The target is a DUF218 domain-containing protein from Cyanophyceae.

Target sequence: MVKKEVPNPEAIFVLGGGSDREVFAAEFARRHADLNVWVSTGSSAKKVEAIFEAMGISLTRLNLDYRAVDTVTNFTTMVGVFQQQEIRHVYLLTSDFHMRRARAIAFFVLGSRGITYTPVEVPCAFPQMRSKCLAESGLHVSRDVVRSIVWLLTKRTGGSVRIRIPRSL

Starting minibinder sequence: DEYDYYYYRRRYEELEDEARFLRSLNKYYHAQGRINDASFEIAYAAYRRVARELARAGLNRADLDYLENAVDDLFDLIFDPLKAG

Predicted structure:
């Protein structure tokens, strides 16, 4: 459905999980000099900073956050930050095999706060010498959709209802 | 004991994946002309030999510390020259 004007991307949002994403993100950030970069639970600060410095990117553009422990929390911890910064549209950067799960979660978490996104997939073959690619389990996608809906319902009520979230199931 | 074995084995596999990624990344930047240092392949071969010996003999914490430092050295062999360019 064609909607009203979508703003140009205002930030680069990187879902952590490996050096490949961080290297790709730094190359992408070089081509988008006007955008700050937000990395949710990436490699150590020392490693990510070294990558960005090697690409000639000022560390003032780099925002590292380590609160997330999984894909759902990558979004639920960062959505408030984007709201506070008045960021309404992000480049959503993650691997091509992870993007399906990320988009499912973004639909609920970012969408609930009026934040839209443009997917930027790190190709499985980047940097063309990777030995294998693994597809994500549909069970993980379904689990994370449920968790995203639970988050949406509890946060929309202002947090007055405490819901115990299952640890890993 | 068995918990430590699975933890150390998982860490070893993660380090192996990172080292292979760094090797691919080194070749990628070399093909672009951004890196011209041949030291990476020498260091990578040495890492591989030691990693296989340690894994065969049974991994412990000191082995993981050594391997982590070696992978960090591979990382620096890529990103130090990039900073200079």
């Amino acid at each position: 459905m064609v909607k009203k004007e979508v703003p140009n991307p205002e930030a680069i949002f990187v879902l952590g999980g490996g050096s490949d994403r961080e290297v790709f993100a730094a190359e992408f950030a070089r081509r988008h000099a006007d955008l700050n970069v937000w990395v949710s639970t990436g490699s150590s600060a020392k490693k990510v900073e070294a990558i960005f410095e090697a690409m000639g990117i000022s560390l003032t553009r780099l925002n590292l956050d380590y609160r997330a422990v999984d894909t759902v929390t990558n979004f639920t911890t960062m959505v408030g930050v984007f709201q506070q910064q008045e960021i309404r549209h992000v480049y959503l950067l993650t691997s091509d095999f992870h993007m399906r799960r990320a988009r499912a979660i973004a639909f609920f978490v970012l969408g609930s706060r009026g934040i839209t996104y443009t997917p930027v997939e790190v190709p499985c073959a980047f940097p063309q010498m990777r030995s294998k690619c693994l597809a994500e389990s549909g069970l993980h996608v379904s689990r994370d959709v449920v968790r995203s809906i639970v988050w949406l319902l509890t946060k929309r009520t202002g947090g007055s209802v405490r819901i115990r979230i299952p640890r890993s199931l | 004991d068995e918990y430590d074995y699975y933890y150390y084995r998982r860490r070893y596999e993660e380090l192996e994946d990172e080292a292979r990624f760094l090797r691919s990344l080194n070749k990628y930047y070399h093909a672009q002309g951004r890196i011209n240092d041949a030291s990476f392949e020498i260091a990578y071969a040495a890492y591989r030999r030691v990693a296989r010996e340690l894994a065969r003999a049974g991994l412990n914490r000191a082995d993981l510390d050594y391997l982590e430092n070696a992978v960090d050295d591979l990382f620096d062999l890529i990103f130090d020259p990039l900073k200079a360019g």

All structures and mutation effects here are computed predictions, not measurements.

How would the binder fare with glutamine in place of Glu18 and leucine in place of Phe79? Glu18, on its first helix, hydrogen-bonds to the target's Ser19, while Phe79, on its third, rests against the target's Val23, Ile51 and Ala54. It would likely fare far worse than the starting design, which remains the parent, the best design so far. The model cannot place the variant reliably. Losing the charge, the ring or both could be responsible.

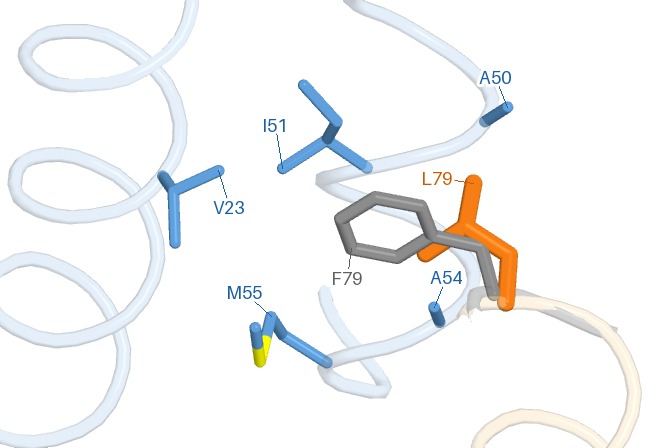
Leucine in place of Phe79, overlaid on the parent's pose, with the old side chain gray, the new one orange and the target's residues, including Val23, Ile51 and Ala54, blue. Each close-up shows one of several predicted models, with close polar atoms joined by dashes; a bond that most other predictions lack is treated as absent in the text.

What happens with histidine in place of Leu25 and tryptophan in place of Tyr28? On the binder's first helix, Leu25 touches the target's Val23 and Pro127, and Tyr28 its Phe126 and Pro127. Predicted binding gets far weaker, and the parent stays. No dependable pose emerges. Histidine may be too polar for this greasy patch, or tryptophan too bulky.

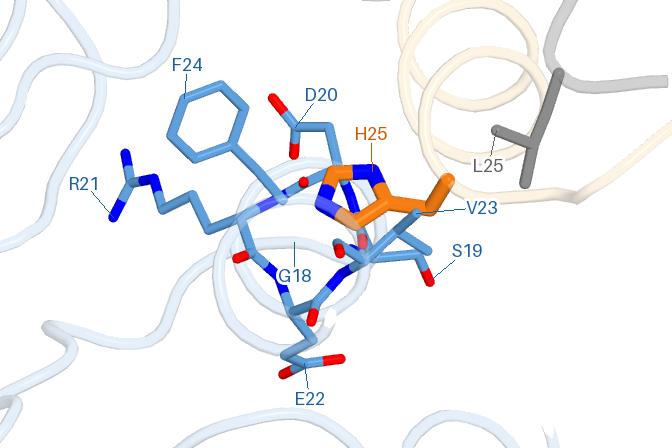
Histidine in place of Leu25, overlaid on the parent's pose near the target's Ser19, Asp20 and Val23.

Does aspartate in place of Glu18, the partner of the target's Ser19, make a better binder? No, it is predicted to be far poorer and is dropped. The binding mode becomes uncertain. Aspartate keeps the charge but is one carbon shorter, suggesting that reach matters here.

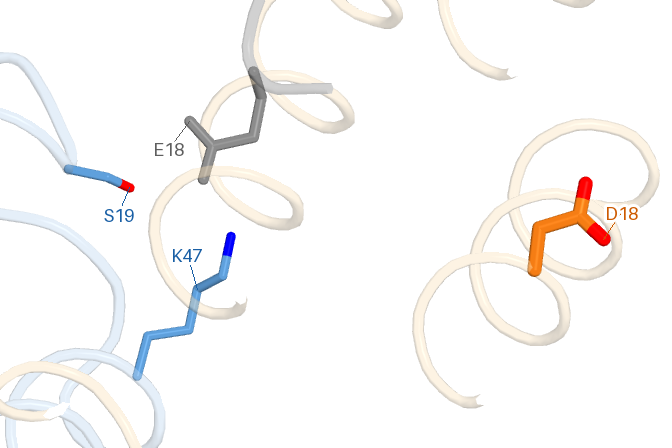
Aspartate in place of Glu18, overlaid on the parent's pose by the target's Ser19 and Lys47.

Were the binder to carry serine in place of Phe79, which covers the target's Val23, Ile51 and Ala54, how would it compare? It would likely do far worse, so the parent stands. The model finds no convincing placement. A small polar side chain probably cannot cover this hydrophobic surface as the ring does.

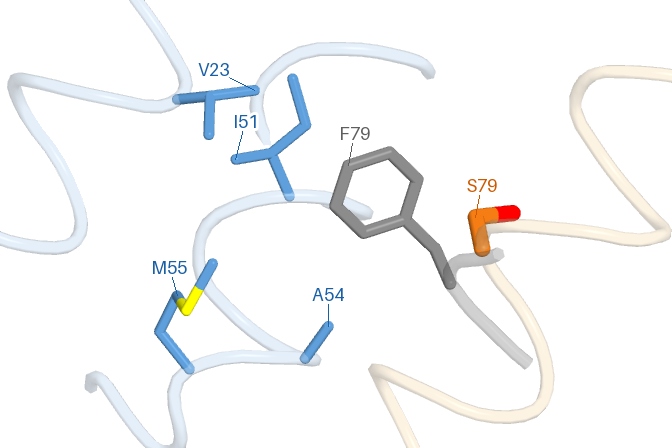
Serine in place of Phe79, overlaid on the parent's pose by the target's Val23, Ile51, Ala54 and Met55.

What follows from phenylalanine in place of Arg34 and leucine in place of Phe75? The binder's Arg34, in a loop, forms a salt bridge with the target's Glu27 but lies near its like-charged Arg30. Phe75, on the third helix, leans on the target's Lys47, Ala50 and Ile51. Predicted binding drops sharply, and neither mutation is kept. With no reliable pose, the cause could be the missing salt bridge, the smaller side chain at 75, or both.

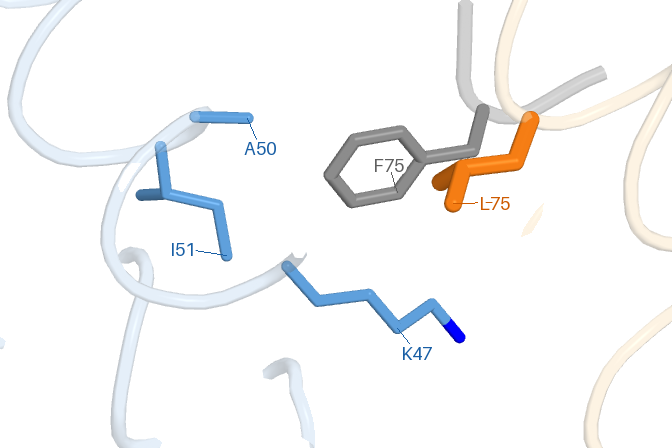
Leucine in place of Phe75, overlaid on the parent's pose by the target's Lys47, Ala50 and Ile51.

Is the binder better with phenylalanine in place of Tyr28, which lies against the target's Phe126 and Pro127? No, it is predicted to be much poorer and is set aside. Its position on the target is unclear. Only a hydroxyl is removed, and the parent's contacts do not explain why that matters.

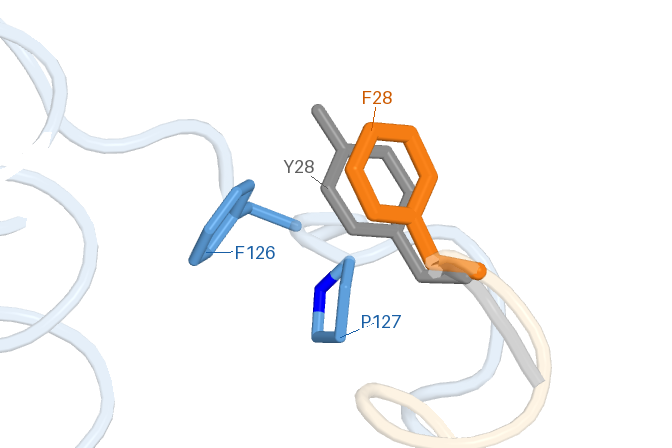
Phenylalanine in place of Tyr28, overlaid on the parent's pose by the target's Phe126 and Pro127.

How would arginine in place of Tyr29 fare? This first-helix tyrosine hydrogen-bonds to the target's Glu27 and touches its Met55. It would likely fare far worse, leaving the parent unchanged. No trustworthy pose results. Arginine could in principle pair with Glu27, but the site may need a rigid ring that holds a polar tip in position while covering Met55.

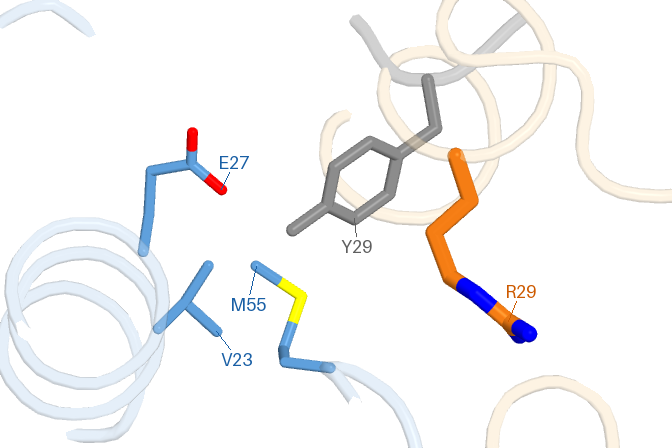
Arginine in place of Tyr29, with the target's Val23, Glu27 and Met55.

What happens with arginine in place of Lys83? Near the end of the binder's third helix, the lysine touches the target's Glu53 and Ala54 and forms a salt bridge with Glu53. Predicted binding improves, and this variant becomes the parent. Arginine keeps those contacts and also reaches the target's Ala50. Its longer side chain and broad, flat tip probably cover more of the helix while preserving the charge pair.

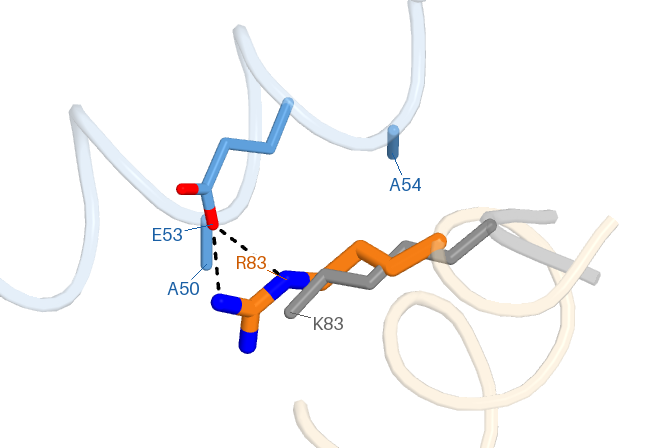
Arginine in place of Lys83, with the target's Ala50, Glu53 and Ala54.

Do glycine in place of Arg34 and leucine in place of Phe79 make a better binder? In this parent, Arg34 pairs with the target's Glu27 near its Arg30, and Phe79 sits on its Ile51 and Ala54. No, the variant is predicted to be far poorer and is discarded. The model cannot settle on a pose. Glycine removes the salt bridge and may loosen the loop, while leucine offers less surface, and this trial cannot separate the effects.

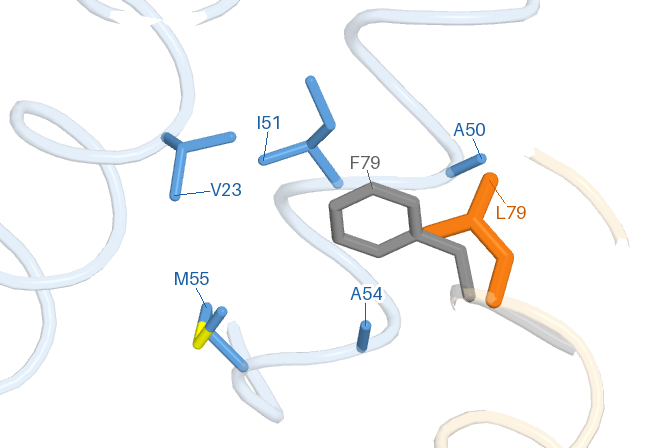
Leucine in place of Phe79, overlaid on the parent's pose by the target's Ile51, Ala54 and Met55.

How would the binder fare with glutamate in place of Tyr3 and phenylalanine in place of Asp76? Neither original residue, on the first and third helices respectively, touches the target consistently. It would likely do better, and both mutations pass into the new parent. Glu3 makes no lasting contact, but Phe76 settles against the target's Lys46 and Lys47. A ring lying along the lysines' hydrocarbon stems is a plausible source of the gain, though neither mutation is tested alone.

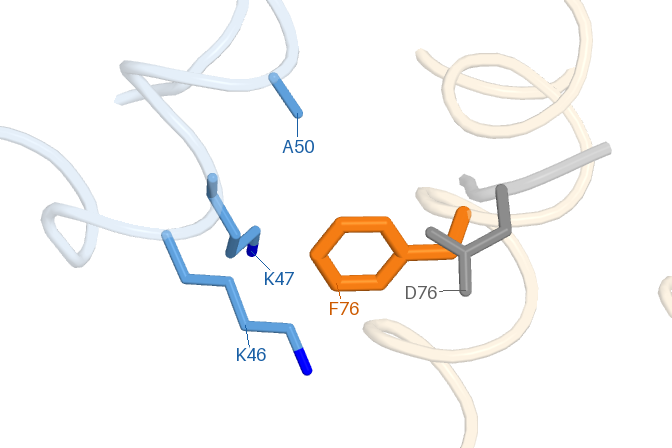
Phenylalanine in place of Asp76, with the target's Lys46, Lys47 and Ala50.

What comes of aspartate in place of Ser24 and alanine in place of Arg56? On the binder's first helix, Ser24 touches the target's Pro127 and hydrogen-bonds to its Gln128, whereas Arg56, on the second, has no regular partner on the target. Predicted binding improves, and both are carried forward. Asp24 keeps only Pro127, Ala56 makes no lasting contact, and the binder's Leu25 loses touch with Pro127. These contacts do not explain the gain.

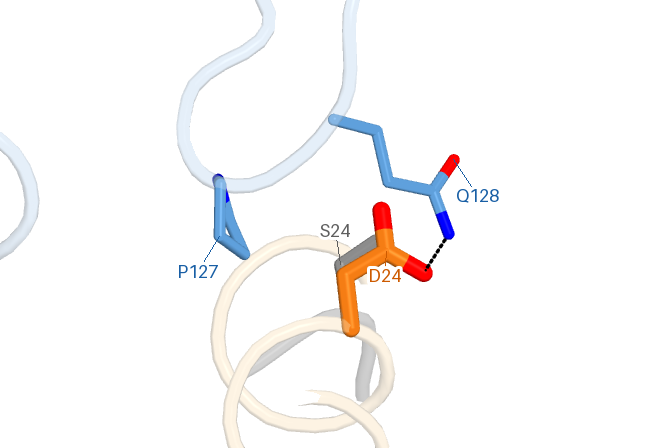
Aspartate in place of Ser24, with the target's Pro127 and Gln128.

Is the binder better with aspartate in place of Arg10 and tryptophan in place of Leu25? Arg10, on the first helix, has no stable target contact, and Leu25 now touches just the target's Val23. No, it is predicted to be far poorer, and the parent stays. Asp10 finds no partner, while Trp25 spreads over the target's Val23, Met55, Phe126 and Pro127. The binder shifts, however: its Tyr29 leaves Met55, and its Arg34 loses a hydrogen bond to the backbone of the target's Ala54. The large ring may displace its neighbors, though the charge reversal could also contribute.

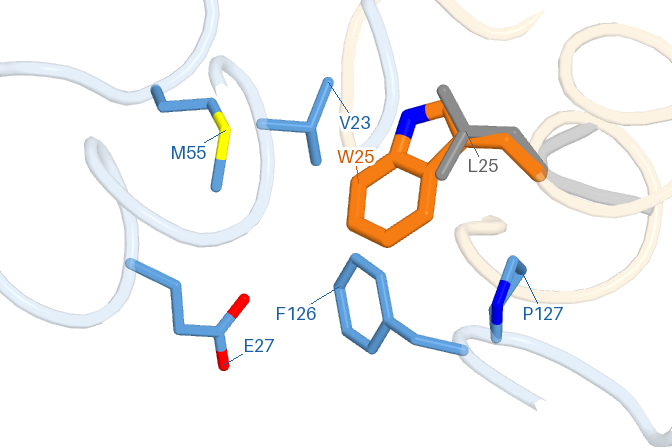
Tryptophan in place of Leu25, with the target's Val23, Met55, Phe126 and Pro127.

How would aspartate in place of Glu18 fare alongside tyrosine in place of Phe75? Glu18 still bonds to the target's Ser19, and Phe75 lies on its Lys47 and Ile51. The pair would likely do far worse and is not kept. No credible pose appears. Asp18 alone was very costly in an earlier parent, so this says little about tyrosine.

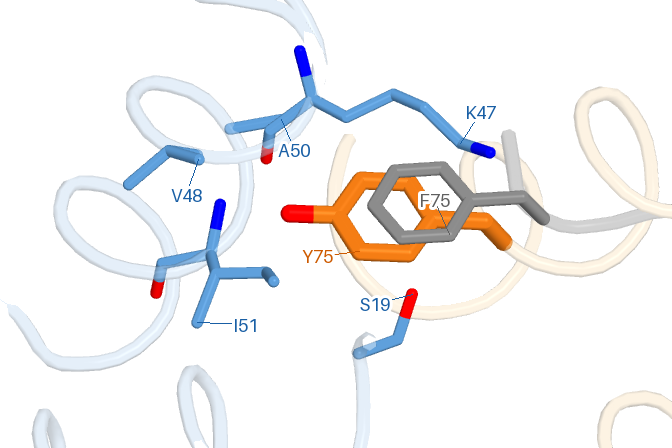
Tyrosine in place of Phe75, overlaid on the parent's pose by the target's Lys47, Ala50 and Ile51.

What happens with arginine in place of Glu14 and isoleucine in place of Phe75? Glu14, on the first helix, makes no consistent target contact, while Phe75 meets the target's Lys47 and Ile51. Predicted binding weakens greatly, so the parent stands. Arg14 gains no partner, and Ile75 keeps only Lys47. The binder's Phe79 and Leu82 pick up the target's Met55 and its Leu25 regains Pro127, but its Tyr29, Arg34 and Phe76 each lose a contact. Isoleucine may be too short to reach Ile51, though Arg14 could share the blame.

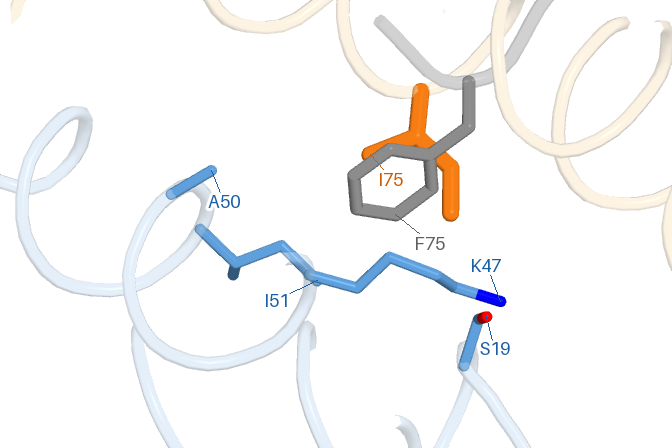
Isoleucine in place of Phe75, with the target's Lys47, Ala50 and Ile51.

Do asparagine in place of Phe21 and methionine in place of Leu25 give a better binder? Phe21, on the first helix, spans the target's Ser19, Asp20, Val23, Phe126 and Pro127, and Leu25 adjoins Val23. No, they are predicted to give a far poorer one and are dropped. Asn21 only grazes the target's Met129, and Met25 lies against its Ser19 and Asp20. The binder's Asp24 loses Pro127, and its Tyr29 no longer bonds to Glu27. Losing such a well-connected ring is the likelier cause, but it is not isolated.

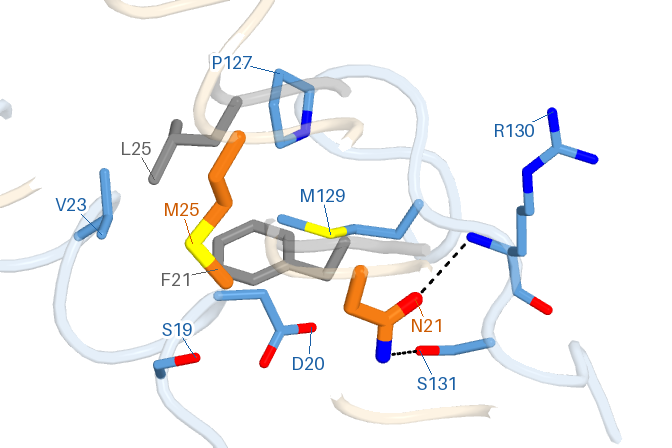
Asparagine in place of Phe21 and methionine in place of Leu25, with target residues including Ser19, Asp20, Val23 and Met129.

Were the binder to carry tryptophan in place of Glu18, which hydrogen-bonds to the target's Ser19, how would it do? It would likely do far worse, and the parent is retained. Trp18 touches the target's Ser19, Lys47 and Met129, but the hydrogen bond is gone and the binder moves. New contacts, including a salt bridge from the binder's Asp17 to the target's Arg130, come as its Phe21, Tyr29 and Arg34 lose old ones. Added bulk apparently cannot replace a well-placed carboxylate.

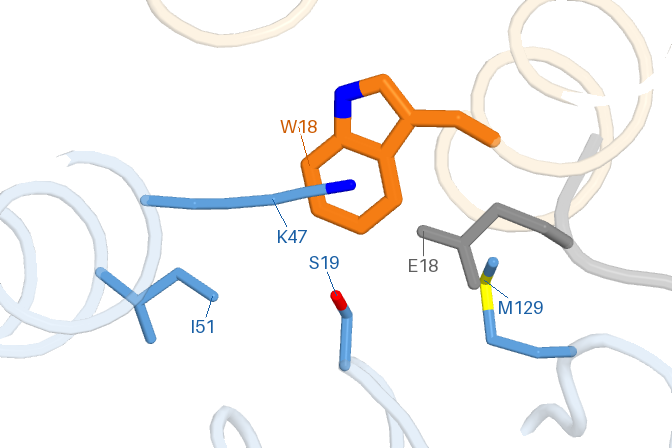
Tryptophan in place of Glu18, with the target's Ser19, Lys47 and Met129.

What happens with histidine in place of Glu18 and tyrosine in place of Arg83? Glu18 bonds to the target's Ser19, while Arg83 lies along its Ala50 and Ala54 and pairs with its Glu53. Predicted binding falls steeply, and neither is kept. The model offers no reliable arrangement. Each mutation removes a charged side chain from a polar contact, and either could account for the loss.

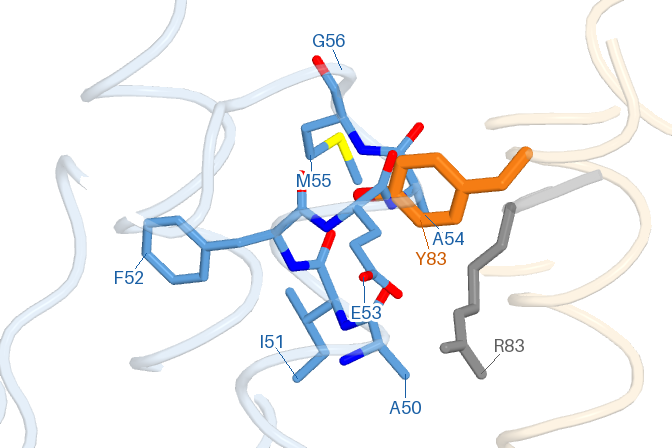
Tyrosine in place of Arg83, overlaid on the parent's pose by the target's Ala50, Glu53 and Ala54.

The best design is the last parent, which carries the mutations Glu3, Asp24, Ala56, Phe76 and Arg83. It has a confidently modelled interface and is predicted to bind far better than the starting design.

Final sequence: DEEDYYYYRRRYEELEDEARFLRDLNKYYHAQGRINDASFEIAYAAYRRVARELAAAGLNRADLDYLENAVDDLFFLIFDPLRAG

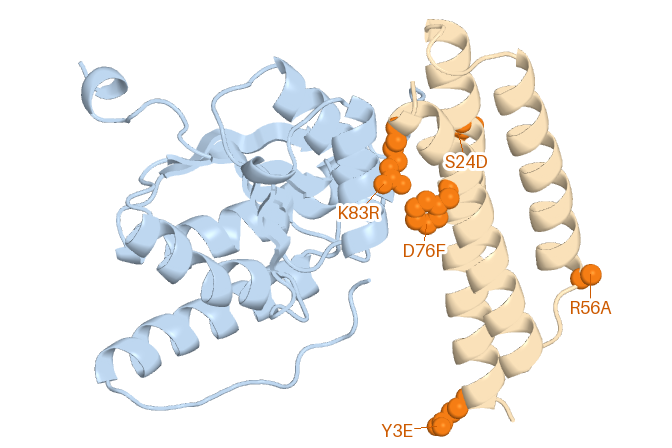
The final complex, with the target pale blue, the binder pale orange and the side chains that differ from the start as orange spheres.

What does this target want from a binder? On the first helix, the predictions favor glutamate at 18 to reach the target's Ser19, and tyrosines at 28 and 29, one against its Pro127 and the other linking its Glu27 and Met55. On the third, they favor phenylalanine at 79 over the target's Ile51 and Ala54, and arginine at 83 beside its Glu53.

Evidence from paired mutations, which is less direct, supports the binder's Phe21 and Leu25 around the target's Val23, its Phe75 and Phe76 along the target's Lys46, Lys47 and Ile51, and its Arg34, which ends up bonded to the backbone of the target's Ala54. The final binder also pairs its Asp72 with the target's Lys47, though no trial tests that position.

The predictions argue against shrinking the contacting rings, changing the length or charge of the binder's Glu18, and adding bulk that shifts the pose, even when that bulk brings new contacts.